# Tuning a nanobody against a Spo0A domain protein

The target is the sporulation initiation factor Spo0A C-terminal domain-containing protein from Eubacteriales.

Target sequence: MSMTTILETLRPFGITRCYKGFPLTVYAIHLAVMEEDRLEEITEKIYRETADHFGCKWTAVERNLRTVVSRAWQVNPDLLCRMAGYPLTAAPTASEFIEIIASYIIRSRQTS

Starting nanobody, numbered sequentially rather than by an antibody scheme: EVQLVESGGGLVQPGGSLTLSCAASGSIFNLYRMAWYRQAPGKKRELVAGITKDGKAGYMDSVKGRFTISRDNAKNSVYLQMNSLRAEDTAVYYCAASNGPLLRGGRLYDYWGQGTLVTVSS

Structure prediction before any mutation:
Amino acid sequence: MSMTTILETLRPFGITRCYKGFPLTVYAIHLAVMEEDRLEEITEKIYRETADHFGCKWTAVERNLRTVVSRAWQVNPDLLCRMAGYPLTAAPTASEFIEIIASYIIRSRQTS
Amino acid sequence: EVQLVESGGGLVQPGGSLTLSCAASGSIFNLYRMAWYRQAPGKKRELVAGITKDGKAGYMDSVKGRFTISRDNAKNSVYLQMNSLRAEDTAVYYCAASNGPLLRGGRLYDYWGQGTLVTVSS
């Protein structure tokens, strides 16, 4: 699975390579794209594995994802709703955000 | 298997109102989440409003305060009340339904209607 696809998906939210937490975000989403069941145990199956991969604490991964969610919701909430397929009433949780993006990527590959 | 049929479209003046209906065929309508999408000429289909199986409604900002989605499980129907219509609301409106997990399995909605045309023109 290409990391470029995740980058292009995040770009409309202003989340690009210049963003300091970008590698953590991309890897966390990658894990969810490869195995959606990871979202049922997000701390153990996504945050800790991402942290292990990059040599940091899982709390740093979670904090980065909360920041990404806040920015995505601020920058382009309409797109986030369209990707989710339902009108969100508030910023999603980090888990919901990862699920929305991962599901969107999966659907997009099936339609191209 | 579910079939969805929209009705209630038509020509209306700006500021007018219309009620769209979506009748579902099938035995388990009350287990389905439902949504209205619309597609204007030359544009992609876009989400308008959604309603959970428990009746919790949500709206995209472009229609919030003007449109109301509701459901009547006894009649296997979903409605979209459209008030204060504007020219930019002109589109074919589609009803969509799914009973699966919202974001799993690579699809948003399993069933789609054929659409009903709404034209807002002075």

Nothing here has been measured in a lab: all structures and effects on binding are computer predictions.

## Around the target's Gly85 to Pro87 loop

What does Leu108Thr do to a CDR3 leucine that rests against the target's Gly85 and Arg107? The mutant scores below the starting design. It has no reliably predicted pose, perhaps because the shorter, more polar threonine cannot cover the same surface.

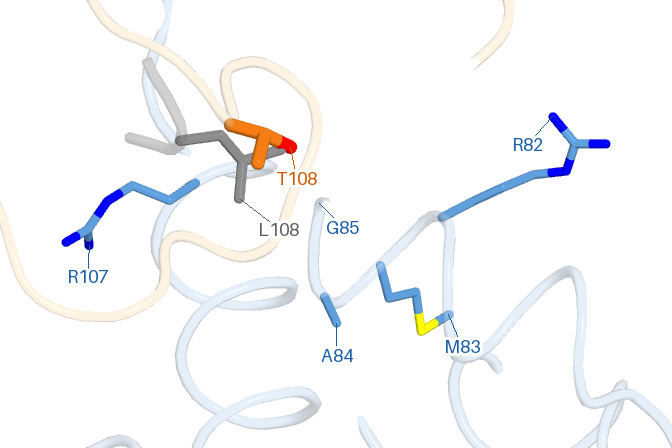
Leu108Thr, with the old side chain in gray, the new one in orange, and target residues including Gly85 and Arg107 in blue. Throughout, dashed lines are the polar contacts of just the one model drawn; a bond that most other predictions lack is treated as absent in the text.

How about Gly58Lys in CDR2, where glycine only grazes target Pro87? This change is predicted to weaken binding. The nanobody's placement becomes uncertain, and a long, charged side chain may not fit so near the proline.

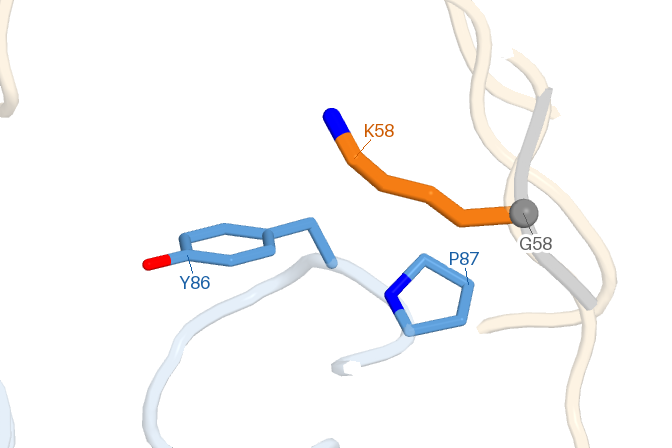
Gly58Lys overlaid on the starting pose, beside target Tyr86 and Pro87.

What happens with Gly50Lys + Gly105Glu, which adds charges at glycines that brush target Pro87 and Glu36, respectively? The pair is predicted to be damaging, and no clear binding mode emerges. Lysine might crowd the target loop, or glutamate might repel Glu36, but their effects cannot be separated.

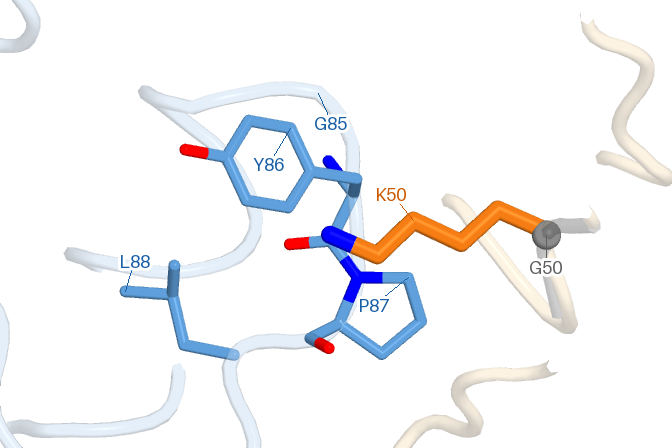
Gly50Lys on the starting pose, with target Gly85, Tyr86, Pro87 and Leu88.

How does Gly58Val + Leu108Asn fare, replacing both the glycine near target Pro87 and the leucine against Gly85 and Arg107? It is inferior by the score. With no trustworthy pose, added bulk at 58 and lost nonpolar surface at 108 both remain plausible causes.

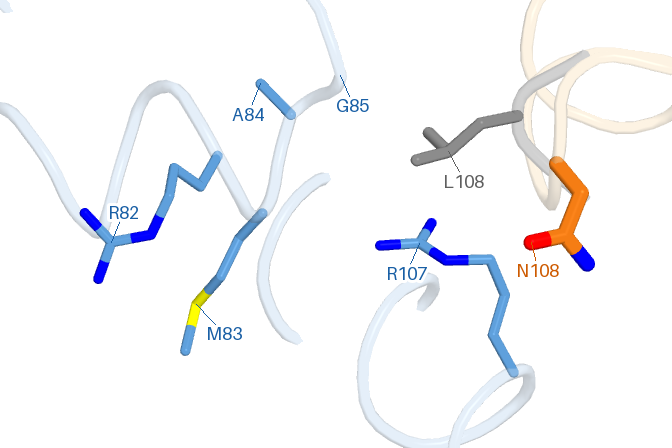
Leu108Asn on the starting pose, near target Arg82 to Gly85 and Arg107.

And Leu103Tyr + Leu108Val, where the first leucine meets target Ser103 and the second meets Gly85 and Arg107? This mutant is expected to reduce affinity. Its contacts cannot be assigned with confidence, though the result suggests that leucine's shape matters at one or both positions.

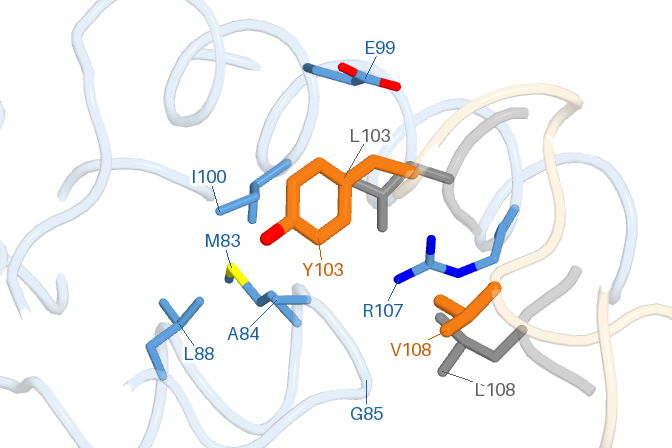
Leu103Tyr + Leu108Val among target residues including Ala84, Gly85, Glu99, Ile100 and Arg107.

What does Gly58Val do alone, at the edge of target Pro87? It scores below the starting design and leaves the pose unresolved. Even a modest, uncharged side chain is costly here, which points to limited room or a need for glycine's flexible backbone.

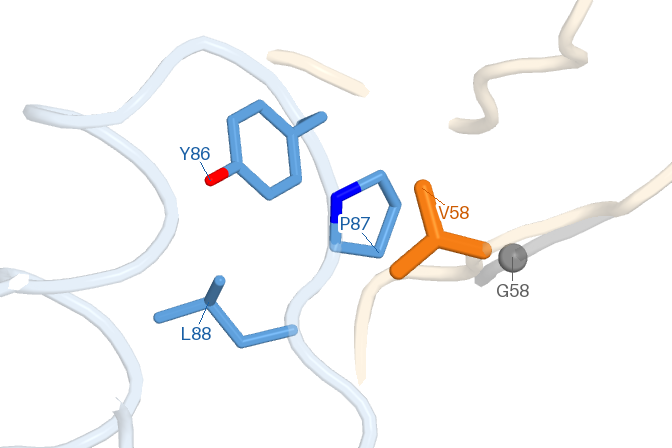
Gly58Val on the starting pose, next to target Tyr86, Pro87 and Leu88.

What comes of Gly50Trp, which puts a large ring system where glycine skims target Pro87? The change is predicted to weaken binding, and no dependable complex is modelled. Aromatic rings often stack well on proline, but this site probably lacks the space.

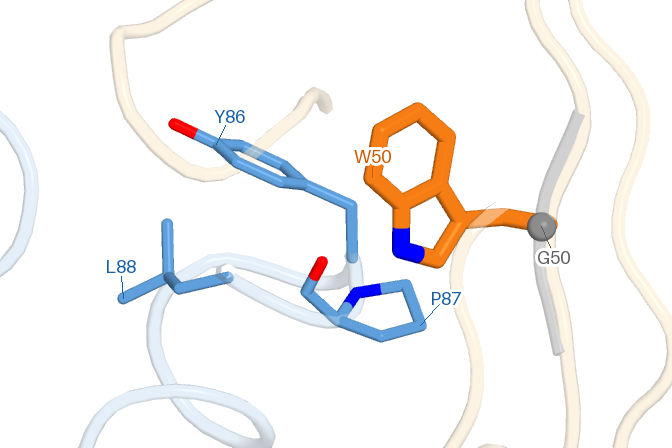
Gly50Trp overlaid on the starting pose, with target Tyr86, Pro87 and Leu88.

The nanobody's Tyr109 hydrogen-bonds to the backbone of target Gly85, so what does Tyr109Pro do? It is predicted to be damaging. The pose is in doubt, possibly because proline both removes the tyrosine side chain and constrains the CDR3 backbone.

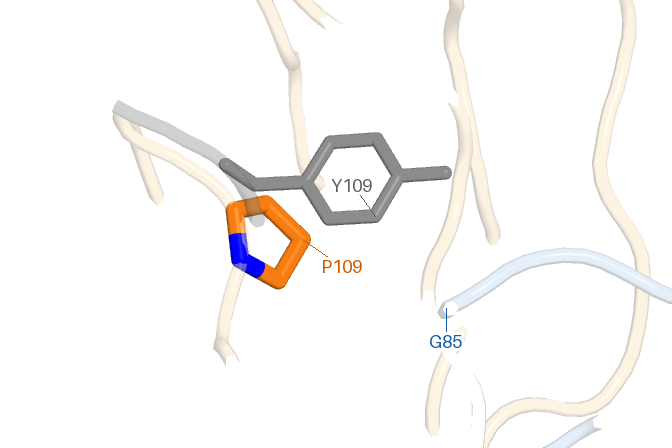
Tyr109Pro on the starting pose, beside target Gly85.

What if that same Gly85 partner is trimmed by Tyr109Ala? The mutant scores below the starting design, again without a settled pose. Alanine is easy on a backbone, so losing the tyrosine itself is the likelier explanation for both results.

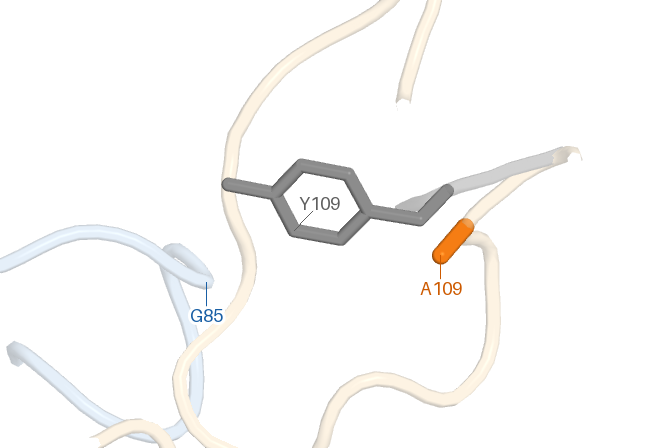
Tyr109Ala on the starting pose, beside target Gly85.

## CDR3, CDR2 and the helix carrying target Glu99

How does Leu102Gln play out at a CDR3 leucine that hardly reaches target Ala84? It is predicted to strengthen binding, and the mutant replaces the starting design as the current lead. Gln102 lies against target Glu99, where a polar amide is plausibly a better neighbor than a hydrocarbon.

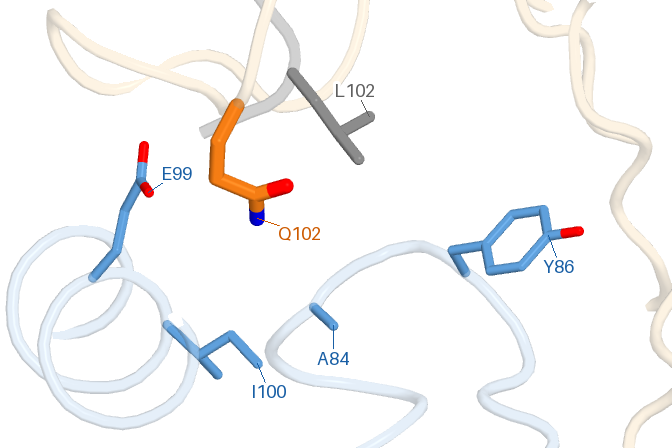
Leu102Gln with target Ala84, Tyr86, Glu99 and Ile100.

What about adding Lys56Arg + Gly100Arg, when the lysine makes a backbone hydrogen bond to target Tyr86 and the glycine has no lasting target contact? The pair scores above the current lead, and both changes are kept. Arg56 retains the bond, Arg100 finds no consistent partner, and the nanobody's Leu103 picks up packing against target Ser103. The benefit may be indirect, and neither arginine can be credited alone.

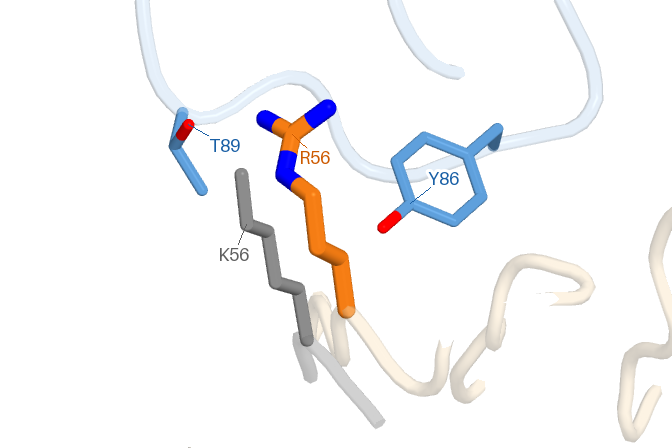
Lys56Arg near target Tyr86 and Thr89.

The nanobody's Leu103 now nestles among target Ala84, Glu99, Ile100 and Ser103, with a backbone hydrogen bond to Glu99, while its Gly106 skirts target Ile106, Arg107 and Gln110. What does Leu103Lys + Gly106Ile do? It scores far below the current lead.

Lys103 still leans on Glu99 and makes a backbone hydrogen bond to target Ser103, but the rest of its packing is gone. The new isoleucine only brushes target Arg107, Gln110 and Thr111. Elsewhere, the nanobody's Tyr109 loses its packing against Gly85, while its Met60 gains contact with target Asp78. A charge in a partly nonpolar pocket is a likely culprit, although the isoleucine may contribute.

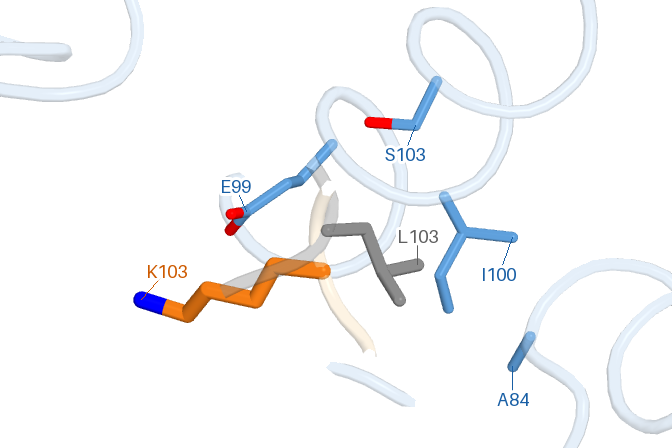
Leu103Lys among target Ala84, Glu99, Ile100 and Ser103.

## CDR2, CDR1 and target Tyr86

With the nanobody's Gly58 lightly touching target Tyr86 and Pro87, how does Gly58Phe fare? It is expected to reduce affinity sharply, and no convincing pose is found. Charged, branched and aromatic replacements all lose ground here, consistent with a site that needs glycine's size or flexibility.

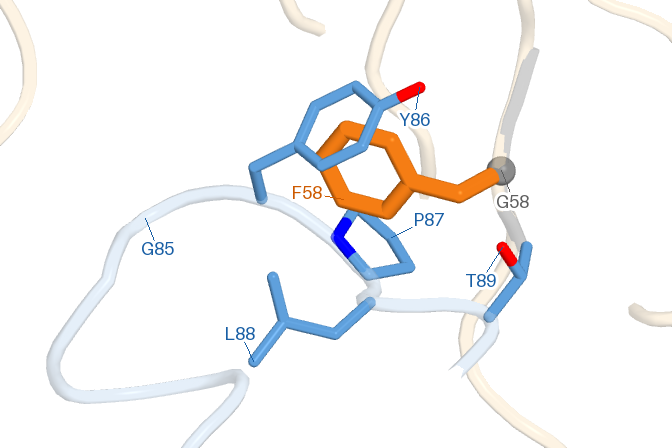
Gly58Phe on the earlier design's pose, alongside target Gly85 to Thr89.

What about Gly58Phe + Tyr59Phe, which also takes the hydroxyl off a tyrosine in marginal contact with target Pro87? This mutant is far inferior to the current lead by the score. Its placement is uncertain, and since Gly58Phe alone causes a large drop, that change probably accounts for much of this one.

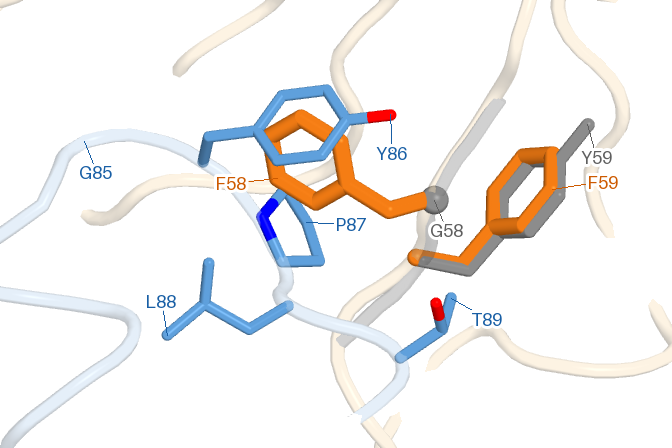
Gly58Phe + Tyr59Phe on the earlier design's pose, alongside target Gly85 to Thr89.

Does Phe29Ser matter, given that this CDR1 phenylalanine has no stable contact with the target? The change is predicted to be advantageous and joins the current lead. Ser29 makes no regular contact either, but the nanobody's Arg33 now lies against target Tyr86. CDR1 may settle differently without the bulky ring.

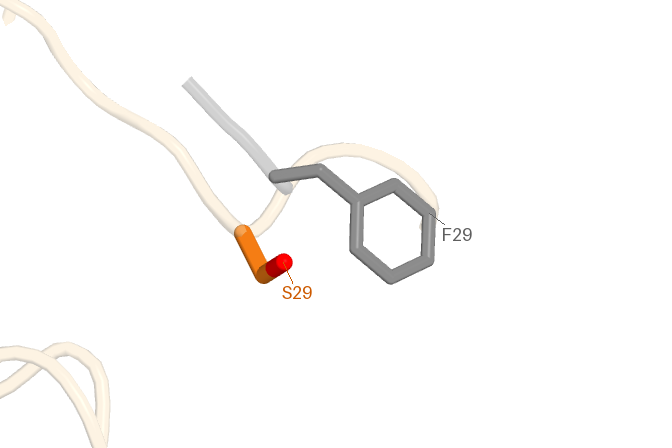
Phe29Ser, with the Phe29 nanobody overlaid on the mutant's pose and no target residue near enough to draw.

## CDR3 and the acidic patch around target Glu36

The nanobody's Gly105 makes a backbone hydrogen bond to target Glu36, so what follows from Gly105Ser? The mutant scores below the current lead. Serine keeps the bond, so the contacts do not explain the drop.

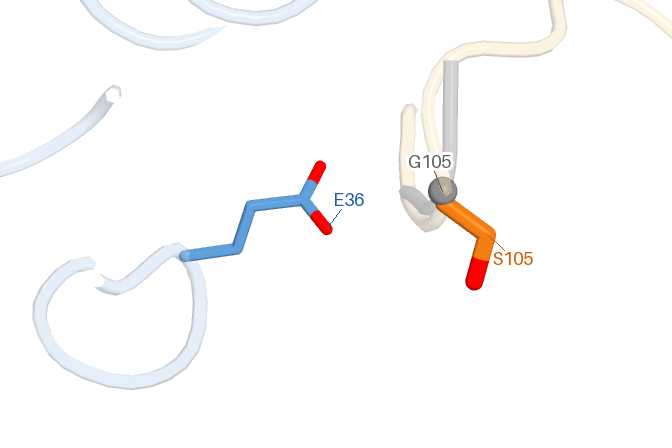
Gly105Ser beside target Glu36.

And Gly105Leu, which puts a larger, nonpolar side chain on that same Glu36 partner? It is predicted to weaken binding. The hydrogen bond disappears, Leu105 merely grazes target Glu36 and Gln110, and the neighboring Arg104 loses its salt bridge to target Glu99. Together with the serine result, this suggests a loop shape that suits glycine best.

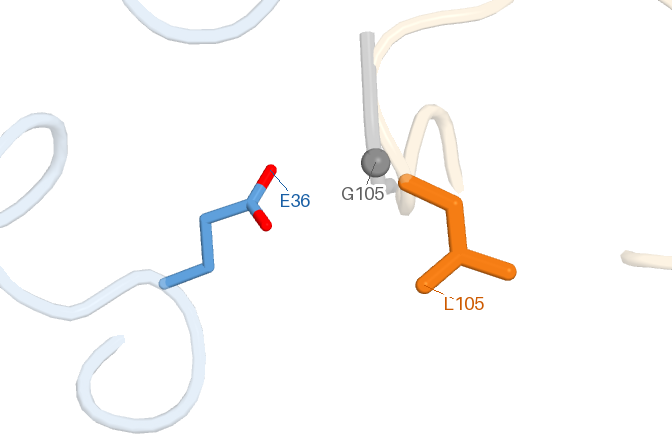
Gly105Leu beside target Glu36.

What does Arg104His do to the arginine that forms that salt bridge and lies along target Glu36 and Leu39? The mutant is inferior by the score. His104 sits against target Glu36, Leu39 and Glu99, hydrogen-bonds to Glu40 and Glu99, and adds a backbone hydrogen bond to Glu99. However, the salt bridge is gone, as is the packing of the nanobody's Leu103 against target Ser103. Hydrogen bonds from a mostly neutral histidine apparently cannot replace a long, positive side chain among these glutamates.

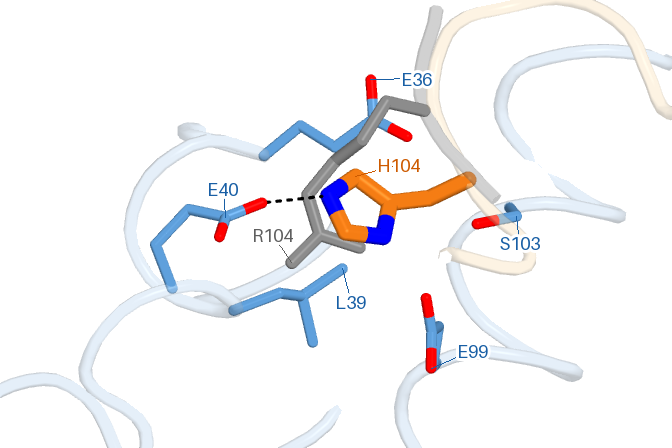
Arg104His with target Glu36, Leu39, Glu40, Glu99 and Ser103.

## The whole interface

The best design carries Phe29Ser + Lys56Arg + Gly100Arg + Leu102Gln. It scores far above the starting nanobody, and its interface is predicted with confidence.

Final sequence: EVQLVESGGGLVQPGGSLTLSCAASGSISNLYRMAWYRQAPGKKRELVAGITKDGRAGYMDSVKGRFTISRDNAKNSVYLQMNSLRAEDTAVYYCAASNRPQLRGGRLYDYWGQGTLVTVSS

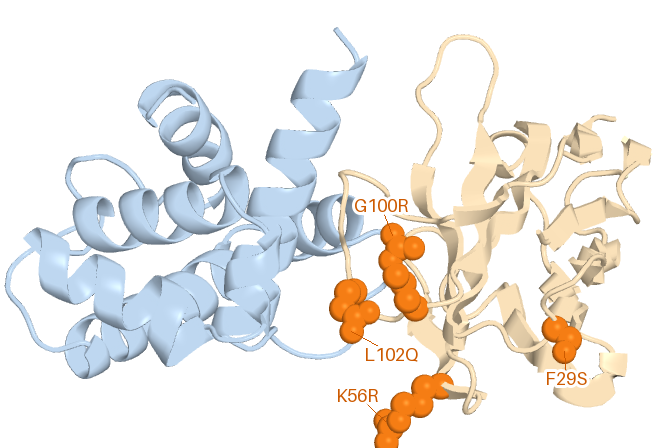
The final complex, with the target in pale blue, the nanobody in pale orange, and side chains that differ from the start as orange spheres.

The predictions favor a binder that fits closely around the target's Gly85 to Pro87 loop. The nanobody's nonpolar framework residues Leu47 and Met60 cover that loop and target Cys81, while its Arg33, Thr52 and Arg56 engage Tyr86. Of these, only position 56 is varied, so the case for the others rests on modelled contacts. At target Gly85, the preferred partners are a leucine at 108 and a hydrogen-bonding tyrosine at 109.

Against the target's helices, the predictions favor a CDR3 with polar glutamine at 102, leucine at 103 for the pocket by target Ala84 and Ile100, and positive arginine at 104 for the acidic patch. Residues without direct contacts can help too, as serine at 29 suggests.

They argue against shortening the nanobody's Leu108, removing its Tyr109 or giving up the charge at 104. They also disfavor every side chain tried in place of its Gly50, Gly58 and Gly105. A glycine that scarcely meets this target can look like spare room, yet it may be what lets the surrounding residues fit.